Shaping a minibinder against cleavage and polyadenylation specificity factor subunit 5

A phenylalanine on an accessible strand marked the middle of this site on the target, cleavage and polyadenylation specificity factor subunit 5 from Acanthocheilonema viteae. The starting design was a 68-residue minibinder. All structures and binding outcomes described here were computed, and none was measured.

Target sequence: MSDRDEFQSSAHNGEQQTLDSVISFDQIDPPPSPEDEQCLELRREYENDGMIRTIKAVLLGYQNSAVHVLVIKSKTDETQNWSKLPTVSLYPDEDEIDGMKRLLVQVMGLTEESAEAICKVRHVVAKWWRPNFEKEIYPYIPSHITKPKEMIKLIAVNLPKSAVFTIPKNSLLIAAPLFEIYDNVNEYGAIIANLPHVLGRFEFIYNP

Starting binder: RIVSIEVFELDDGRSLAVARFDDGRVVRVYFSRDGDRVKVVFDFRNHNFRALRVTDDDDELSVEILSQ

In silico complex, binder last:
Amino acid sequence: MSDRDEFQSSAHNGEQQTLDSVISFDQIDPPPSPEDEQCLELRREYENDGMIRTIKAVLLGYQNSAVHVLVIKSKTDETQNWSKLPTVSLYPDEDEIDGMKRLLVQVMGLTEESAEAICKVRHVVAKWWRPNFEKEIYPYIPSHITKPKEMIKLIAVNLPKSAVFTIPKNSLLIAAPLFEIYDNVNEYGAIIANLPHVLGRFEFIYNP
Amino acid sequence: RIVSIEVFELDDGRSLAVARFDDGRVVRVYFSRDGDRVKVVFDFRNHNFRALRVTDDDDELSVEILSQ
Repeated sequence: MSDRDEFQSSAHNGEQQTLDSVISFDQIDPPPSPEDEQCLELRREYENDGMIRTIKAVLLGYQNSAVHVLVIKSKTDETQNWSKLPTVSLYPDEDEIDGMKRLLVQVMGLTEESAEAICKVRHVVAKWWRPNFEKEIYPYIPSHITKPKEMIKLIAVNLPKSAVFTIPKNSLLIAAPLFEIYDNVNEYGAIIANLPHVLGRFEFIYNP
Repeated sequence: RIVSIEVFELDDGRSLAVARFDDGRVVRVYFSRDGDRVKVVFDFRNHNFRALRVTDDDDELSVEILSQ
């Protein structure tokens, strides 16, 4: 037994109110959010080159008998209420270490010589995965994901005791101790807030 | 907490911010303009502060230093 609804486009009789003729127009969609624009760009990059490989730098300094992580908060990111690690996406076929050196030069303004020296002692301390073209990232590949869209690799290096950085104007350069960032997702986001957990395995990071 | 911040122009074209704390500590930060960026010397041995921002308004650099 099947029933079929009939579409009717005929005009109704004179019982229809003038309110039915009022057209609510121009519910103008808001402009795409910055996150929507990032996801569209990620999709374009994925279509061209496959999984995006991203390097985030964990820049370690030893200050007041405690390990500190260097983070940057830009003026445009202050509305998000959390800080970011220095980041680059690798070019196709770019080696991870060459990408880390490029990050130190291009994002942090170090000389090529300083970047080379700093990268001699380096450690991959974490990987995060973006399973879909969405903002969500995880420190593992979810079980039913076979084609993650981005892999984010965290590389830790020890900064020299005195370093020269070139950063964007009006950016806030923060030296955050591990005890402050521990599980502090609201201020630092998931990646940074998880660092104390993963860095605890690397005792040699505490010996400058 | 910071009691004062003084900024000095050096002969080599850099600027020096001297931040004085209420416990007697003194933090020195050298900085200079580099186009749309700022070059900052960061010395982990002597830094007793949490954050640094260099602001460029009307071609005048200023320094904000945050302490714990």

The binder's fourth strand paired with the target strand carrying that residue, Phe165, and its fifth strand paired with the target strand carrying Leu173. The binder loop between them lay near the target's Gly61 to Gln63. Each variant was made from, and compared with, the best design so far, called the parent sequence.

V41Q probably left the binder holding the target more tightly. On the binder's fourth strand, valine had only grazed the target's Ser162 to Val164. Glutamine hydrogen-bonded to Ser162 and rested against Val164, so its longer reach and polar tip seemed to suit this partly polar surface. The change entered the parent sequence.

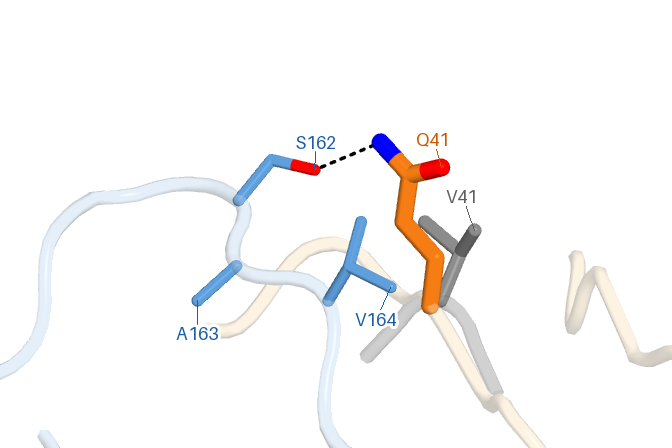
V41Q beside the target's Ser162, Ala163 and Val164, with the old side chain gray, the new one orange and target residues blue. The close-ups each come from a single predicted structure, whose polar contacts are dashed; a bond that most other predictions lack is treated as absent in the text.

A51K was a predicted loss for binding. Lysine touched the target's Leu172 and Ile174, as alanine had from this fifth-strand position, but the binder's Arg53 lost its hold on the target's Asn170 and Ser171. A long, charged side chain may have been a poor match for the hydrophobic patch.

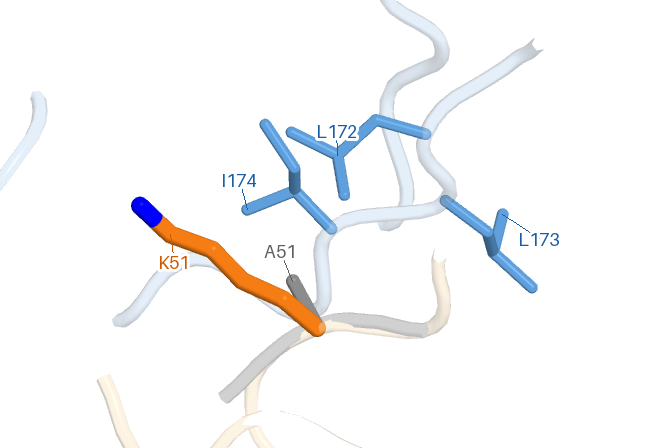
A51K with the target's Leu172, Leu173 and Ile174.

Introducing V40W and R45W together was expected to lower binding sharply. Trp40 kept the fourth strand's backbone bond to the target's Phe165, but its side chain moved from that ring to Ile167. In the binder's loop, Trp45 spread across the target's Gly61, Gln63, His68 and Leu159, where arginine had lain against Lys161. The binder's Gln41 and Phe42 lost contacts, suggesting crowding, though this variant could not assign blame to either change.

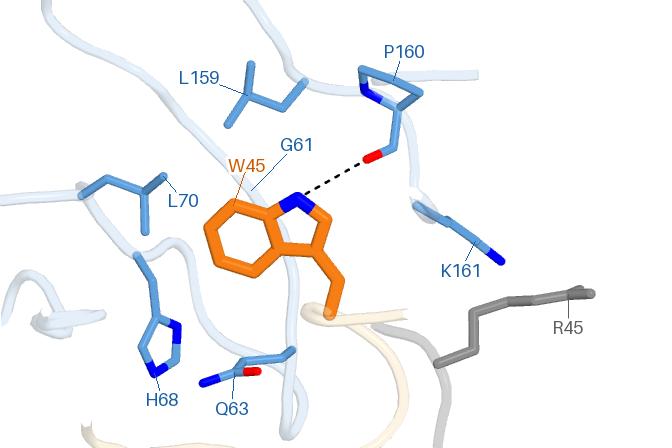
R45W, with the old binder laid onto the new pose, near the target's Gly61, Gln63, His68, Leu159 and Lys161.

Against the parent sequence, R37K with A51Y came out worse in predicted binding. Lys37 still lay along the target's Thr166 to Pro168 but lacked arginine's hydrogen bonds to the backbone of Val107 and Thr166. Tyr51 reached no target residues beyond those alanine had touched. Either the missing bonds or the added bulk could have been responsible.

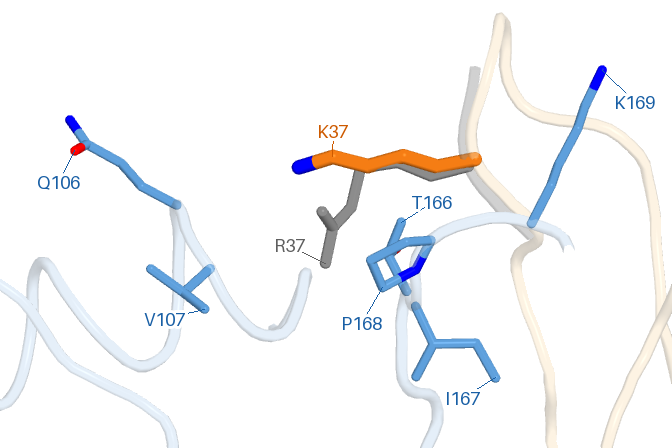
R37K with the target's Val107, Thr166, Ile167 and Pro168.

With R45W alone, the modelled complex seemed more loosely bound. Tryptophan removed a positive charge near the target's Lys161, touched Gly61 and Leu159, and hydrogen-bonded to the backbone of Leu159 and Pro160. However, the binder's Gln41 and Arg53 lost hydrogen bonds, so fitting the ring may have disturbed both strands. The milder loss suggested that V40W had added to the earlier damage.

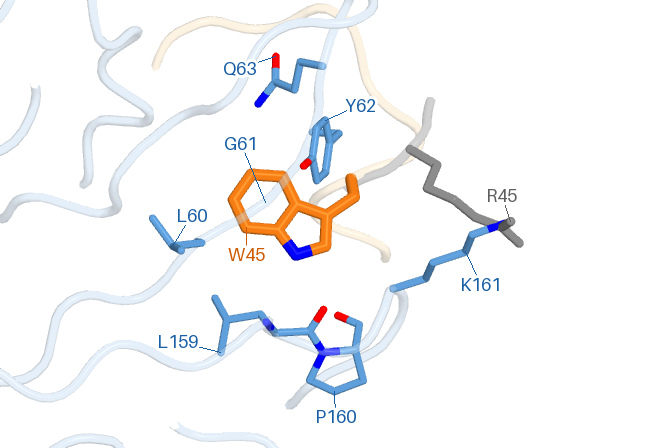
R45W with the target's Gly61, Leu159, Pro160 and Lys161.

V38M with K39I probably left the binder attached far less tightly. Both sat on the fourth strand. Met38 reproduced valine's contacts with the target's Ile167 and Lys169, whereas Ile39 hardly reached the target's Val164, against which lysine had rested. The binder's Val40 also slid from the target's Phe165 to Ile167. The pairing may have fitted less well, but the two changes were not separated.

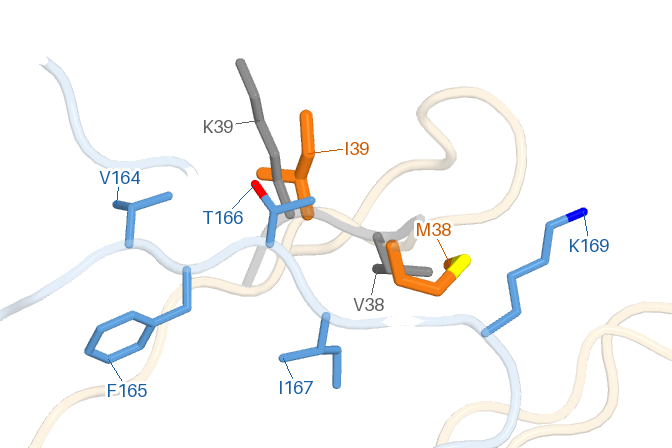
V38M and K39I along the target's Val164 to Ile167 and Lys169.

The pair F44A and R50L was a predicted gain for binding. In the binder's loop, alanine gave up phenylalanine's contacts with the target's Leu70 and Phe165, kept Leu159, and added a backbone bond to Tyr62. On the fifth strand, Leu50 kept the backbone bond to the target's Ala175 but lost arginine's salt bridge to Glu180. A smaller residue at 44 may have let the loop settle closer, although neither change was tested alone. Both were carried forward.

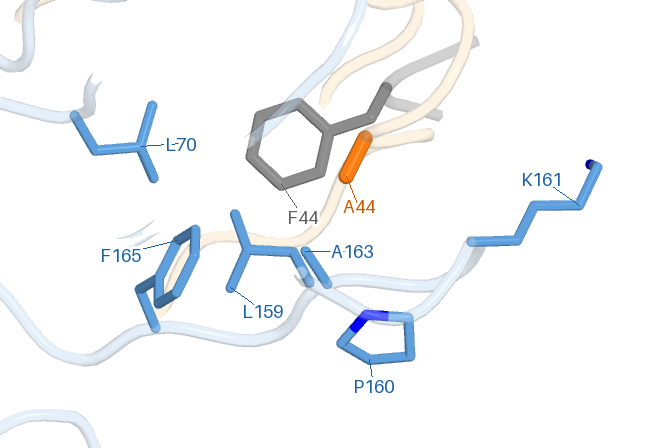
F44A with the target's Leu70, Leu159, Lys161 and Phe165.

Introducing A51R was predicted to lower binding greatly. Arginine touched the target's Ile174 but no longer Leu172. The binder's Asp43 also lost its salt bridge to the target's Lys161, and Ala44 its bond to Tyr62. As with lysine and tyrosine, the patch seemed to offer no reward for a side chain larger than alanine.

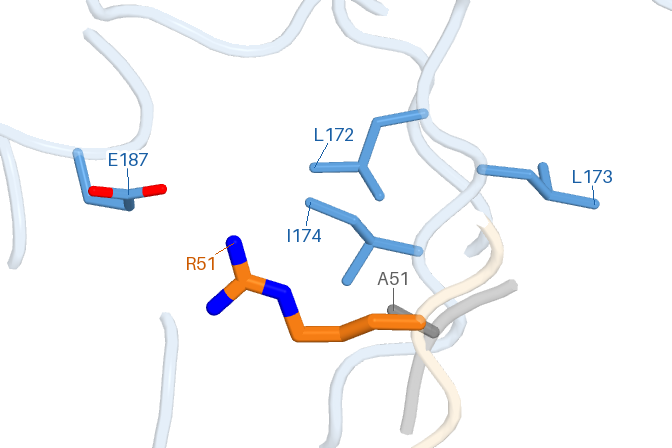
A51R with the target's Leu172, Ile174 and Glu187.

Compared with the parent sequence, N48M plus F49L was far worse in computed binding. In the binder's loop, Asn48 had hydrogen-bonded to the target's Gln63, while methionine found no stable partner. Position 49 made little contact with either side chain. The links from the binder's Asp43 to the target's Lys161 and from Ala44 to Tyr62 disappeared, suggesting that one or both changes reshaped the loop.

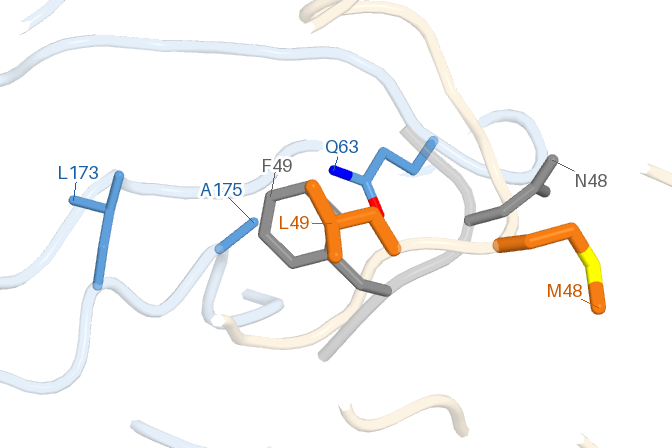
N48M and F49L near the target's Gln63, Leu173 and Ala175.

With N46D, the predicted complex seemed much more loosely bound. This loop asparagine had hydrogen-bonded to the target's Gln63, but aspartate kept no consistent contact, and the same Asp43 and Ala44 links were lost. Aspartate is similar in shape but charged, and its side chain cannot donate a hydrogen bond, which may have mattered here.

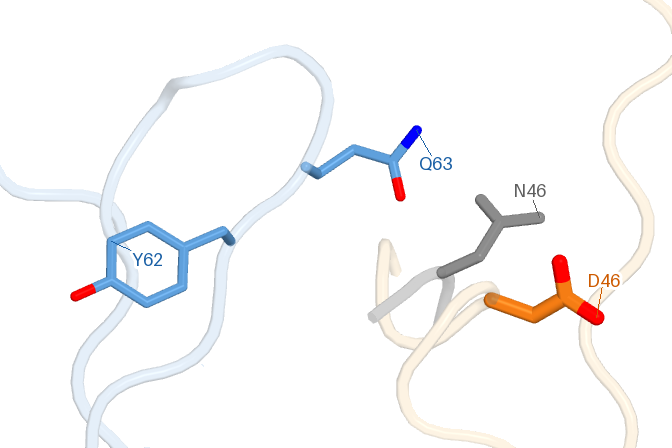
N46D beside the target's Tyr62 and Gln63.

F49M probably left the binder holding on much less tightly. Phenylalanine had only brushed the target's Leu173 and Ala175, and the methionine variant gained a backbone bond to Gln63, although the binder's Asp43 lost the target's Lys161. The contacts at 49 did not explain so large a loss. The ring may have supported the binder's own loop.

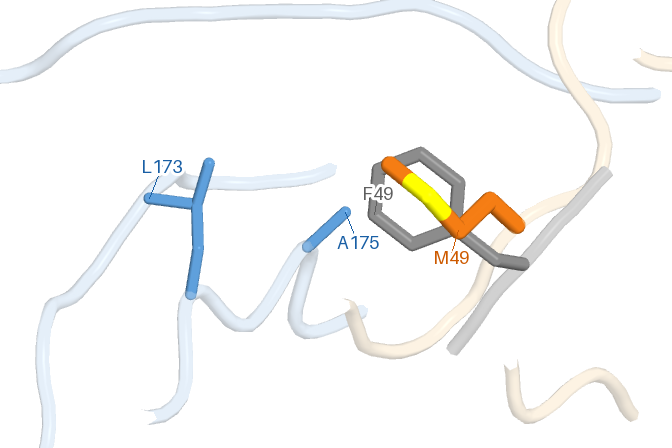
F49M near the target's Leu173 and Ala175.

H47L was a gain for predicted binding. In the binder's loop, histidine had leaned on the target's Gln63 and His68. Leucine nestled among Gly61, Tyr62, His68 and Ala175, kept the backbone bond to Gln63, and added one to Tyr62. A branched, nonpolar side chain apparently filled this recess better and drew the main chain in. The change joined the parent sequence.

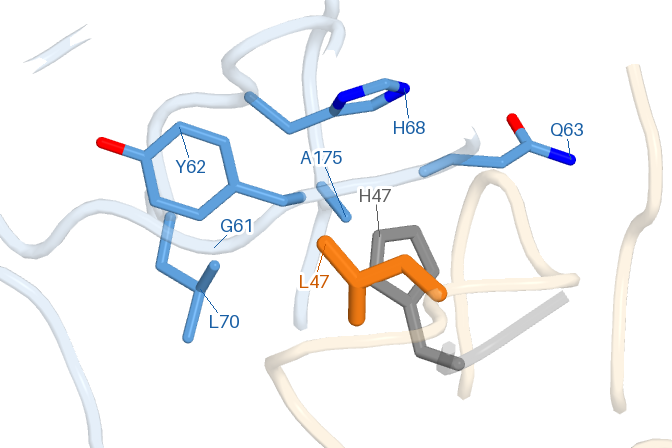
H47L among the target's Gly61, Tyr62, Gln63, His68 and Ala175.

Introducing A44P was expected to lower binding. Proline touched the target's Leu159, Pro160 and Lys161 and kept the backbone bond to Tyr62, but lost alanine's bond to Lys161. Proline has no backbone amide hydrogen to donate, a likely reason why broader contact did not help the loop.

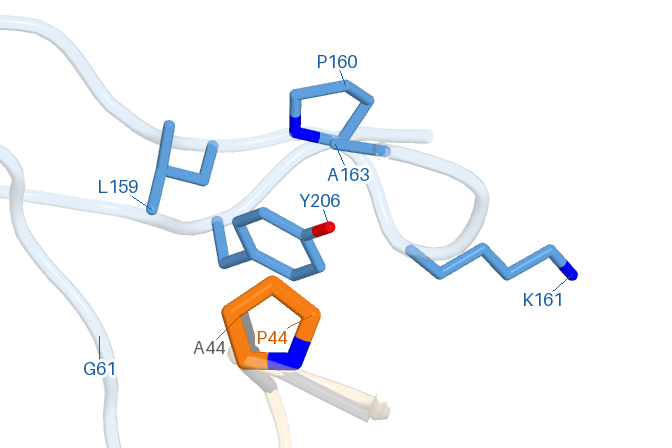
A44P with the target's Leu159, Pro160 and Lys161.

Set beside the parent sequence, V40I with Q41F was about equivalent in predicted binding. Ile40 kept its backbone bond to the target's Phe165, while its side chain shifted to Ile167 and Leu173. Phe41 retained the target's Val164 but lost glutamine's hydrogen bond to Ser162. The changes may have offset each other or both been mild, and neither was kept.

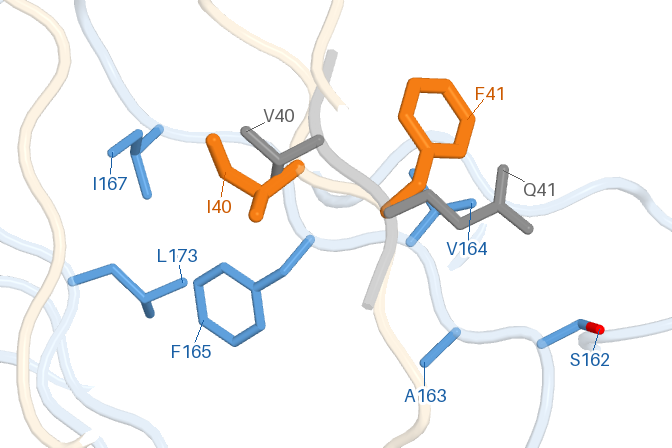
V40I and Q41F with the target's Ser162, Val164, Phe165, Ile167 and Leu173.

With F42Y, the computed complex seemed far more loosely bound. From the fourth strand, phenylalanine had sat among the target's Leu70, Ala163, Phe165 and Leu173. Tyrosine kept the backbone bond to Ala163, but its ring touched only Phe165 and Leu173. This hydrophobic pocket probably had neither room nor a partner for the hydroxyl.

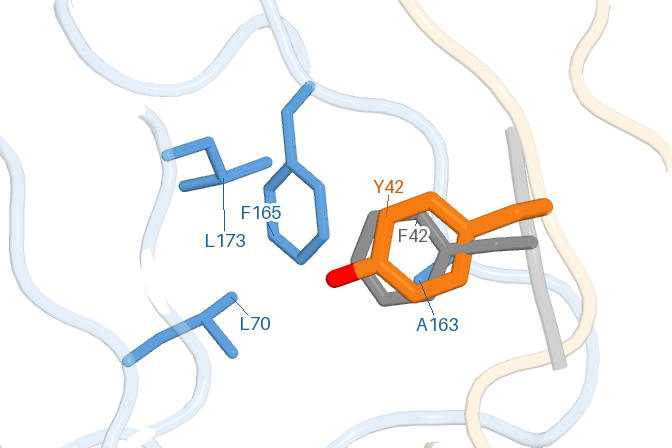
F42Y with the target's Leu70, Ala163, Phe165 and Leu173.

V40D probably left the binder far less able to hold the target. Valine had rested on the target's Phe165, but with aspartate no reliable bound arrangement emerged, so no new contacts could be read. Burying a charge against that ring would be costly, and aspartate also tends to disfavor strands.

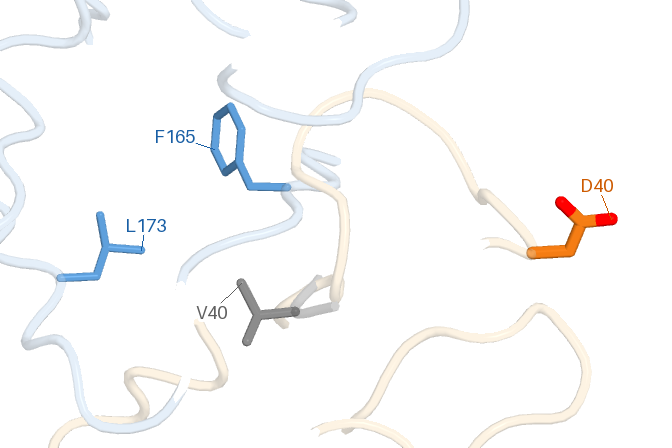
V40D, laid onto the earlier design's pose, near the target's Phe165 and Leu173.

L52Q was a large predicted loss for binding. On the fifth strand, glutamine kept both leucine's backbone bond and its side-chain contact with the target's Leu173, while the binder's Asp34, Val38 and Asp43 lost interactions. The local contacts did not account for the result, but a polar amide plausibly sat poorly against a hydrophobic neighbor.

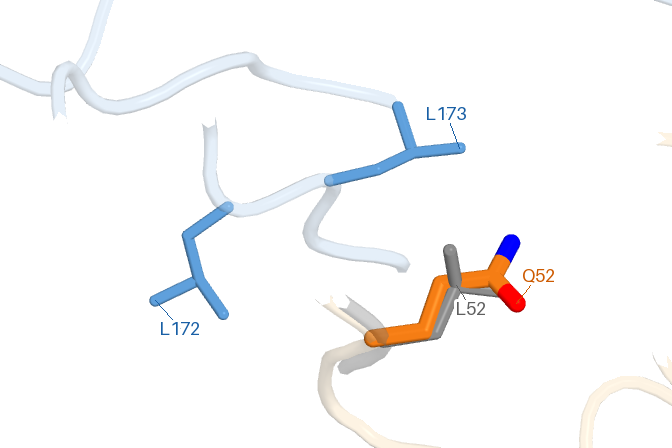
L52Q with the target's Leu172 and Leu173.

Introducing V38T and V54W was predicted to lower binding steeply. Thr38 kept the backbone bond to the target's Ile167 but lost valine's side-chain contact with it. Trp54, on the fifth strand, kept the backbone bond to the target's Asn170 and added nothing. Polarity at 38 or bulk at 54 could each have been at fault.

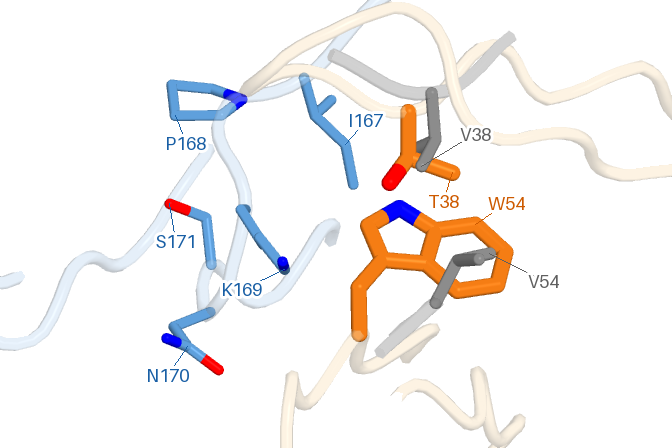
V38T and V54W along the target's Ile167 to Ser171.

The best design overall carried V41Q, F44A, H47L and R50L. Its predicted binding was far better than that of the starting design, and its interface was modelled with confidence.

Final binder: RIVSIEVFELDDGRSLAVARFDDGRVVRVYFSRDGDRVKVQFDARNLNFLALRVTDDDDELSVEILSQ

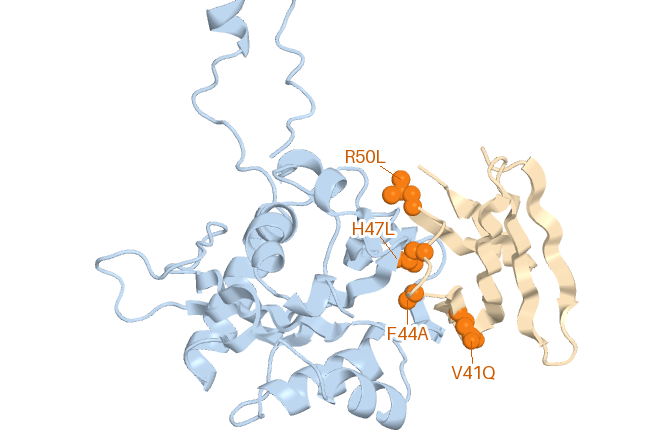
The whole final complex, with the target pale blue, the binder pale orange and side chains that differ from the start as orange spheres.

For this target, the predictions favored a binder that paired its backbone with the target's Ala163 to Ile167 on one side and Asn170 to Ala175 on the other. Along those strands they favored nonpolar binder side chains: valine or perhaps isoleucine at 40, phenylalanine at 42, leucine at 52 and a small alanine at 51. Glutamine at 41 suited the target's Ser162. Valine at 38 and 54, Arg37 and Lys39 also looked worth keeping, though they were changed only in pairs.

In the binder's loop, the predictions favored leucine at 47 beside the target's Tyr62 and His68, with Arg45, Asn46, Phe49 and probably Asn48 left in place. Alanine at 44 and leucine at 50 were supported only as a pair. The changes to avoid were added charge or polarity at 40, 42 and 52, long side chains at 51, tryptophan at 45, proline at 44, and anything that pulled the loop away from the target's Tyr62 and Lys161.